Biochemist: How does a binder grip a helical surface where charged arginines sit among hydrophobic side chains? That is the problem posed by this cytotoxic translational repressor of a toxin-antitoxin stability system, from Verrucomicrobiota.

The target reads: MKSVRIEATLRKKIRGKPLAQRRAIGRRIAEIQEAIGKPHLHRGLGLRKLRDEYFEVRLGLQERLVFENTSDALVFEFIGNHDEVKRFLRGR

The starting nanobody, numbered sequentially, reads: QVQLQESGGGSVQAGGSLRLSCVASGSIFGISLMDWYRQAPGKQRELVAGISRSGSTDYGDFVKGRFTISRDNAKNTVYLQMDSLKPEDTAVYYCAALKGLLEDPFRAYWGHGTQVTVSS

Structure prediction before any mutation:
Amino acid sequence: MKSVRIEATLRKKIRGKPLAQRRAIGRRIAEIQEAIGKPHLHRGLGLRKLRDEYFEVRLGLQERLVFENTSDALVFEFIGNHDEVKRFLRGR
Amino acid sequence: QVQLQESGGGSVQAGGSLRLSCVASGSIFGISLMDWYRQAPGKQRELVAGISRSGSTDYGDFVKGRFTISRDNAKNTVYLQMDSLKPEDTAVYYCAALKGLLEDPFRAYWGHGTQVTVSS
């Protein structure tokens, strides 16, 4: 199972959220970590490949959680709406 | 390393009850949240219930008061009491433990699952 890393700027943003939202984010990360490399677990995750090795998953109605699938880790880097994710990717 | 061992699954008629247990062992310091998930064939895995280290609980919408999560901290065990069981509750039930989401470093652990079968 790949390790999980959470970029410092994302970690700080998550820390500022209500407890229920922090739990939802943690649960989604755990689900992604378990599912990577196990196709029978991909159903219902809302996992979408962006570009290169970047992926997004839905988190509630408007937010997306963005991560990079590297050879040794899942690197979670950003949370935001559709337009914010597009802007995030442009700076990459 | 954390190991999770589920038990208590089995077959029961509709309307019946089961109690699932999940024992956590190994390097369990820092587990902040223990969850039950379930997955039926062809369906997505879904949250059933969760309980924090302090005892705060939450439940999936479909539970509607039929299931109760609880914890025995001395035994590092989490329970899921399932009452008024329906055939739709037939699934493999998984225990999960989450460490360190907001502090350092995130780790999630999953059990191998226990089968629950509810016959009409």

Structural biologist: Every structure and outcome here is computed, and nothing is measured. Initially, the binder's CDR3 lies against the target's Ile14, Arg22, Gly26, Ile29 and Ala30, while binder Asp35 and Asp58 pair with target Arg27. Each round is compared with the parent, the best design so far.

Biochemist: What does A108I do, in CDR3?

Structural biologist: It comes out far behind in the prediction. Binder Ala108 rests against target Ala30, and the isoleucine variant has no reliable pose. There may be too little room for a branched side chain.

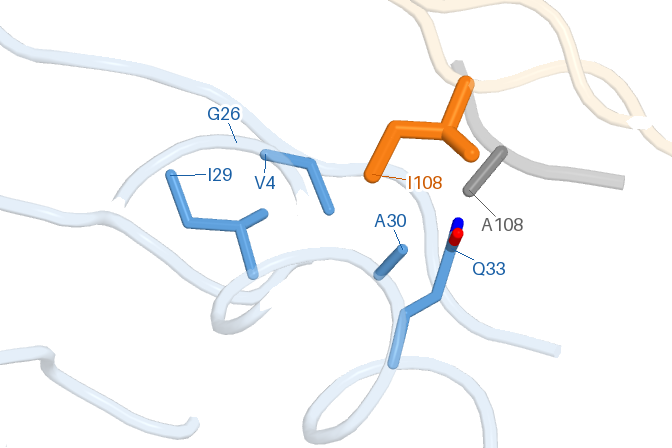
A108I near target Ile29, Ala30 and Gln33, with the old side chain gray, the new one orange and target residues blue. Only one of the repeated predictions is pictured each time, with dashes for its possible hydrogen bonds; the text goes by what most predictions agree on, which may be fewer bonds.

Biochemist: And F106I, in the same loop?

Structural biologist: The prediction puts it far behind. Binder Phe106 spans target Val4, Gly26, Ile29 and Ala30. Isoleucine yields no dependable complex, suggesting that hydrophobicity cannot substitute for the ring's breadth.

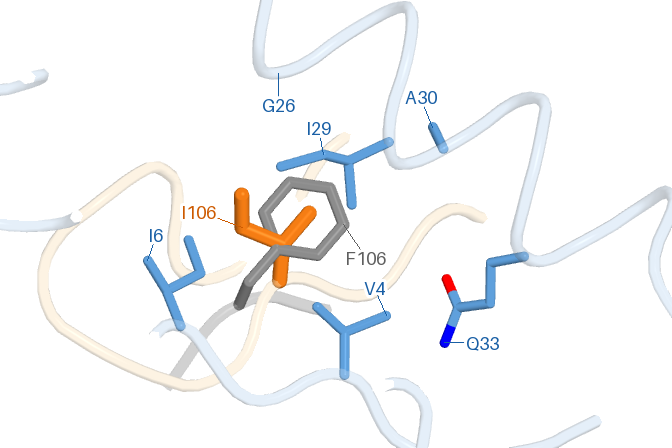
F106I with target Val4, Gly26, Ile29 and Ala30.

Biochemist: What about L102W, also in CDR3?

Structural biologist: It comes out about level, so the parent stays. Tryptophan keeps leucine's packing on target Ile14 and Arg22 but loses Arg15. Binder Asp104 gains a salt bridge to Arg11 while Leu101 leaves Arg22, so gains and losses may cancel.

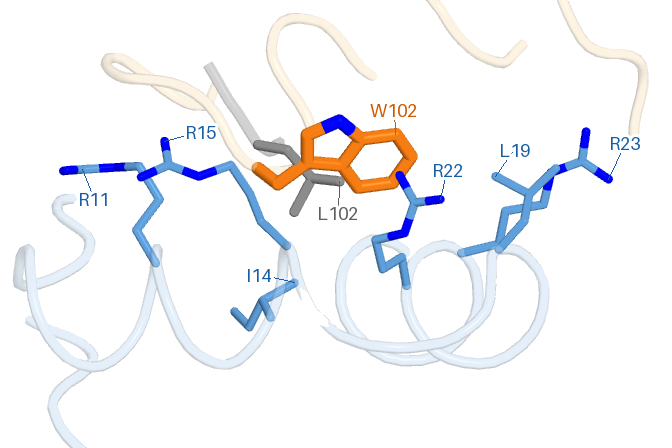
L102W with target Ile14, Arg15 and Arg22.

Biochemist: Next door, how does L101I fare?

Structural biologist: It comes out ahead in the prediction and becomes the parent. Isoleucine retains leucine's contacts with target Arg22 and Gly26, adding Ile6 and Ile14. Binder residues 102 and 103 gain backbone hydrogen bonds to Arg11, so the benefit may involve how the whole loop settles.

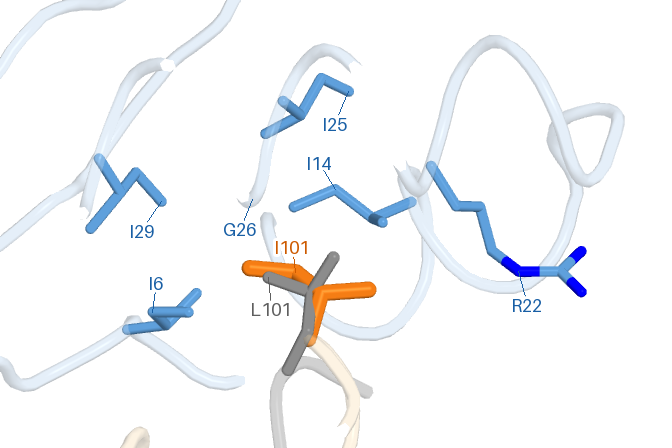
L101I with target Ile6, Ile14, Arg22 and Gly26.

Biochemist: Suppose CDR3 takes L102D, D104S and F106E together?

Structural biologist: That variant falls far behind in the prediction. Asp102 forms a salt bridge with target Arg15, giving up leucine's packing on Ile14 and Arg15 and its hydrogen bond to Arg11. Residue 104 goes from grazing Arg11 to grazing Ile14. Glu106 only brushes Val4, and binder Ile101 loses Ile6, Arg22 and Gly26. New polar contacts apparently cannot repay the lost packing, though no single replacement can be blamed.

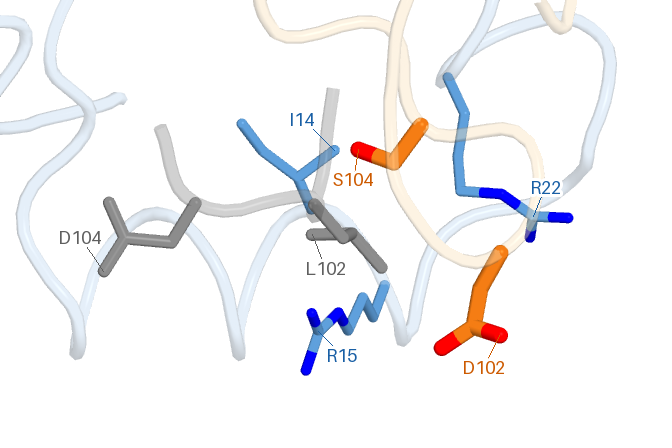
L102D and D104S with target Ile14, Arg15 and Arg22, the old binder overlaid on the new pose.

Biochemist: How does A108I do with Ile101 present?

Structural biologist: Again it lands far behind in the prediction. Alanine's contact with target Ala30 gives way to an uncertain pose, consistent with crowding.

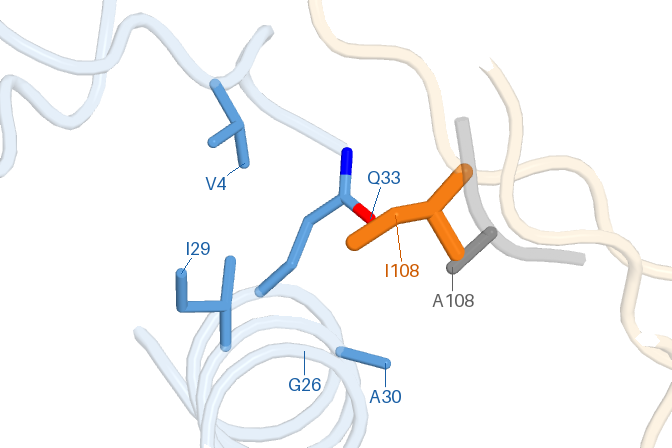
A108I with target Ile29, Ala30 and Gln33.

Biochemist: What happens with L98E, early in CDR3?

Structural biologist: It trails far behind in the prediction, with no trustworthy pose. Binder Leu98 packs against target Arg27 and Ala30. Glutamate could in principle pair with arginine, but this spot seems to need nonpolar contact, which arginine's aliphatic stem can also offer.

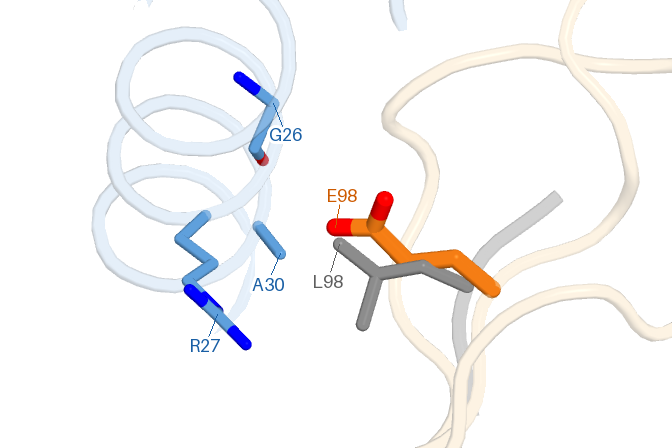
L98E with target Gly26, Arg27 and Ala30, the variant overlaid on the earlier design's pose.

Biochemist: And G50H, over in CDR2?

Structural biologist: The prediction leaves it far behind. Binder Gly50 only skims target Arg27, and histidine gives no convincing complex. A ring might crowd that arginine or disturb the nanobody itself.

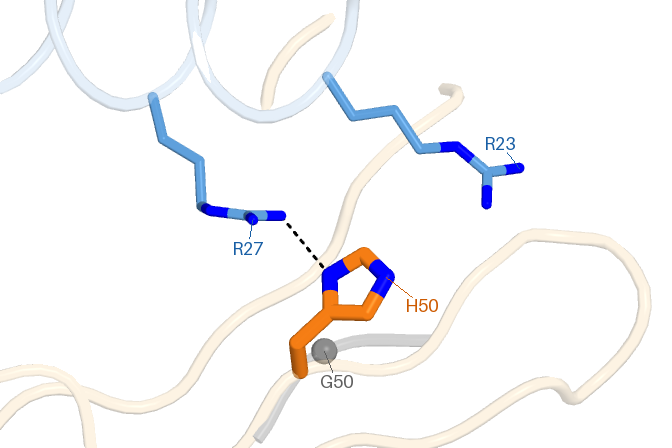
G50H with target Arg23 and Arg27.

Biochemist: What of I101L, D104E and F106N combined?

Structural biologist: Together they come out far behind in the prediction. The parent's Ile101 and Phe106 cover the target's hydrophobic patch and Asp104 grazes Arg11, but the variant cannot be placed reliably. I suspect the missing ring, although this round does not isolate it.

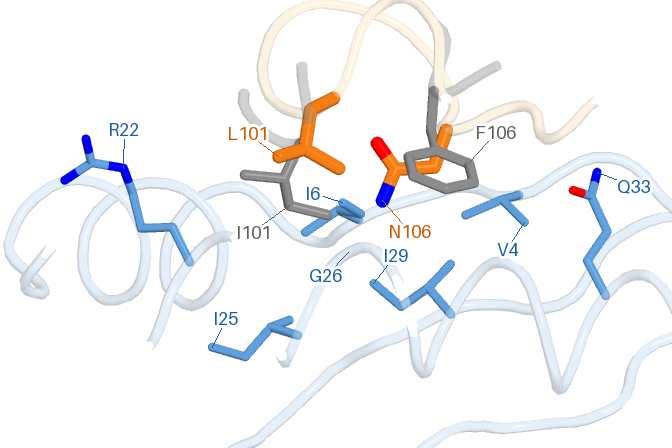
I101L and F106N with target Val4, Ile6, Arg22 and Ile29.

Biochemist: And L98I with I101L and D104E?

Structural biologist: This combination moves ahead in the prediction, and all three carry forward. Ile98 keeps leucine's contacts with target Arg27 and Ala30. The restored Leu101 loses Ile6 but holds Ile14, Arg22 and Gly26. Both Leu101 and Glu104 make backbone hydrogen bonds to Arg11, which Asp104 only grazed, and binder Glu103 trades its bond to Arg11 for a salt bridge with Arg15. The credit cannot be divided, but sharing two replacements with the previous round strengthens the suspicion against F106N.

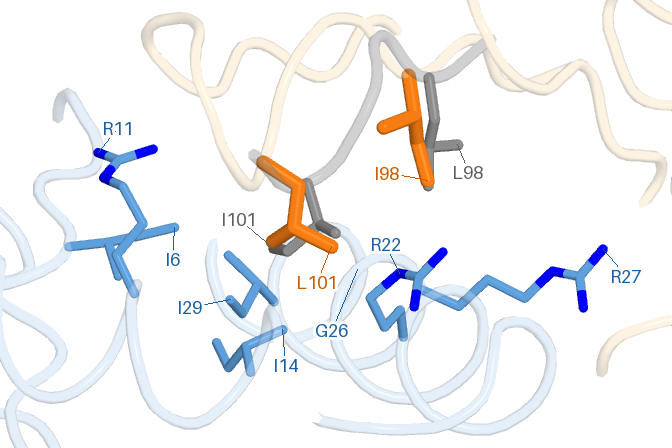
I101L and L98I with target Arg11, Ile14, Arg22 and Arg27.

Biochemist: What does F106T do on this parent?

Structural biologist: It drops far behind in the prediction, without a credible pose. Threonine, small and partly polar, presumably cannot cover target Val4, Gly26, Ile29 and Ala30 as phenylalanine does.

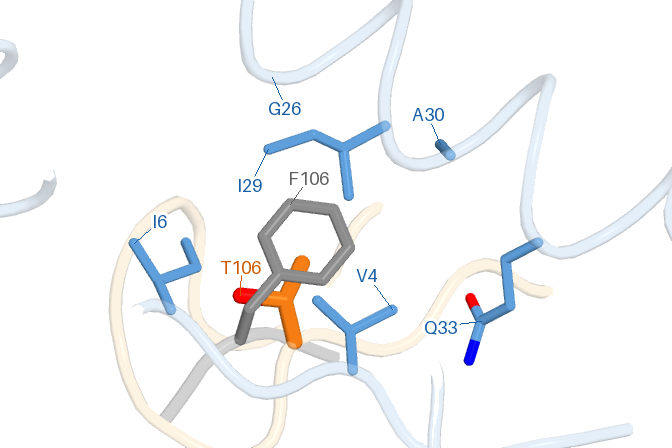
F106T with target Val4, Gly26, Ile29 and Ala30.

Biochemist: How about D35P, in CDR1?

Structural biologist: The prediction puts it ahead, making it the parent. Proline keeps aspartate's packing on target Arg27 but gives up the salt bridge. Binder Asp58 gains a salt bridge to Arg23, which loses hydrogen bonds from binder Ser52 and Ser56. Glu104 now pairs with Arg11, and Phe106 reaches Ile6. The gain may come from this wider adjustment, since proline's own contact does not explain it.

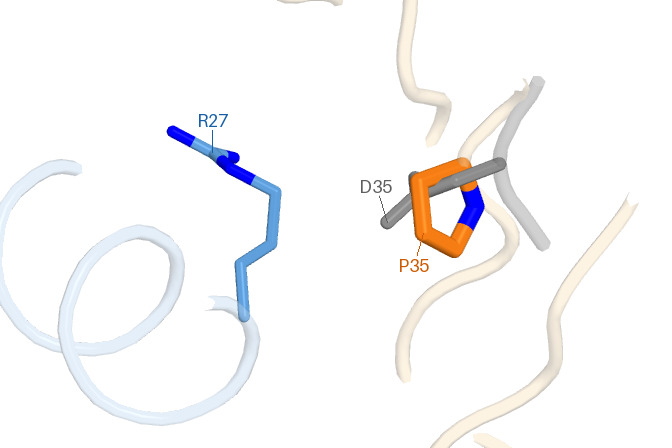
D35P with target Arg27.

Biochemist: With Pro35 in place, what does A108I give?

Structural biologist: It comes out far behind in the prediction. Isoleucine extends beyond target Ala30 to Ile29 and Gln33, but binder Ile98 and Phe106 both lose Ala30. Despite added framework contacts, the extra bulk seems to push its neighbours off the helix.

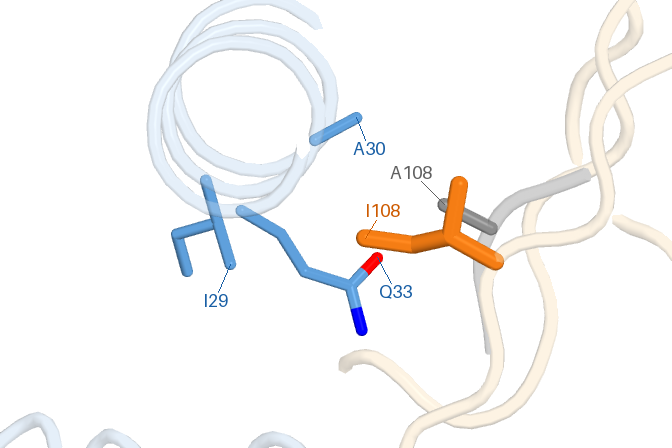
A108I with target Ile29, Ala30 and Gln33.

Biochemist: And F106T in this background?

Structural biologist: Far behind in the prediction once more. The parent's ring covers target Val4, Ile6, Ile29 and Ala30, while threonine leaves the pose unresolved, probably for want of that coverage.

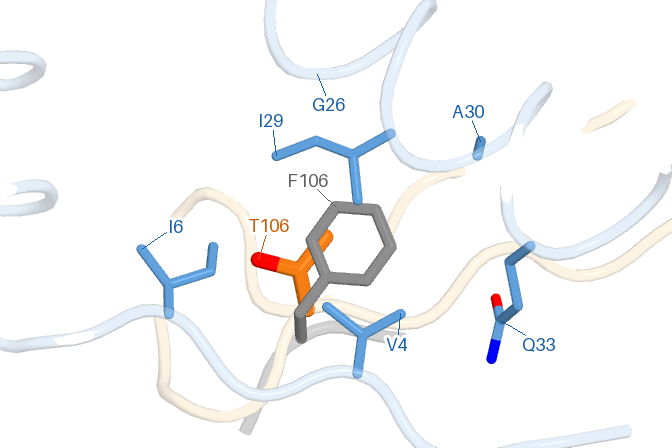
F106T with target Val4, Ile6, Ile29 and Ala30, the variant overlaid on the earlier design's pose.

Biochemist: What does E104D do, in CDR3?

Structural biologist: It ends up far behind in the prediction, with no reliable pose. Binder Glu104 packs on target Arg11 and forms a salt bridge with it. Aspartate is one methylene shorter, so reach may matter in this parent, although earlier designs accommodate Asp104.

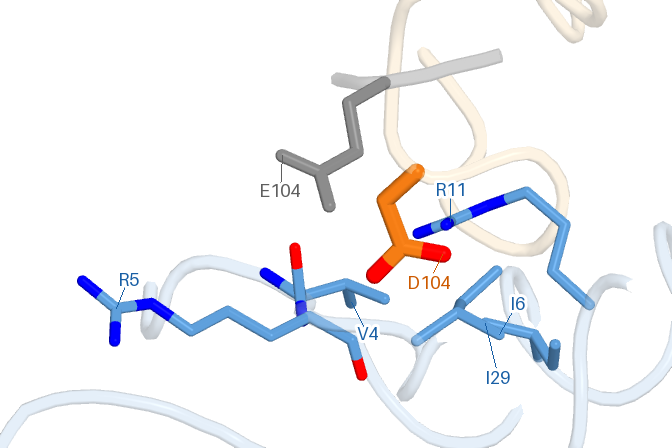
E104D with target Ile6 and Arg11, the variant overlaid on the earlier design's pose.

Biochemist: And L102F, in that same loop?

Structural biologist: The prediction places it far behind. Phenylalanine keeps leucine's packing on target Ile14 and Arg22 and the backbone hydrogen bond to Arg15, but no longer packs on Arg15. Tryptophan loses that packing too and stays level on an earlier parent, so the contacts do not explain this large drop.

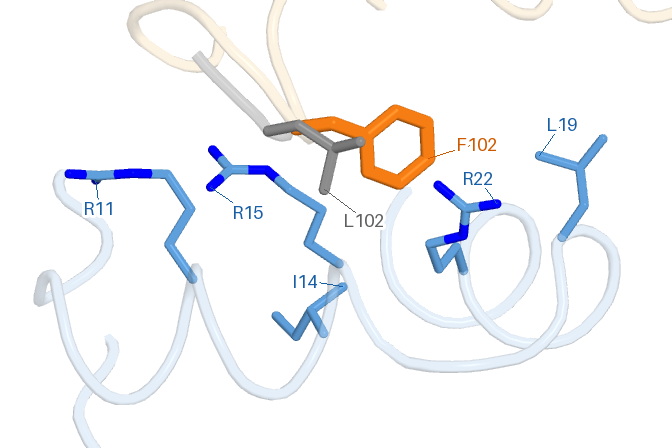
L102F with target Ile14, Arg15 and Arg22.

Biochemist: Which design is best overall?

Structural biologist: The one carrying D35P, L98I and D104E, with position 101 back at leucine. It comes out far ahead of the start in the prediction, with a confidently modelled interface.

Its sequence is: QVQLQESGGGSVQAGGSLRLSCVASGSIFGISLMPWYRQAPGKQRELVAGISRSGSTDYGDFVKGRFTISRDNAKNTVYLQMDSLKPEDTAVYYCAAIKGLLEEPFRAYWGHGTQVTVSS

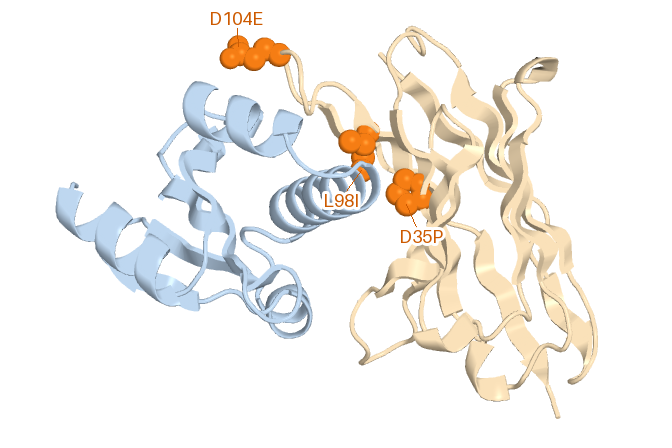
The final complex, target pale blue and binder pale orange, with side chains that differ from the start as orange spheres.

Biochemist: So what does this target want from a binder?

Structural biologist: The predictions favor a nonpolar CDR3 core: Phe106 over target Val4, Ile6, Ile29 and Ala30, leucine or isoleucine at binder positions 98 and 101, Leu102 against Ile14, Arg15 and Arg22, and a small Ala108 facing Ala30.

Around that core, the favored design pairs binder Glu104 with target Arg11, Glu103 with Arg15, and Asp58 with Arg23 and Arg27, while Pro35 packs on Arg27. Framework Tyr37 and Trp110 meet target Glu31 and Glu34, respectively, though neither is varied.

The predictions argue against removing the ring at 106, adding bulk at 50 or 108, putting phenylalanine at 102, shortening Glu104 in this design, or trading core packing for acidic side chains just because arginines are nearby.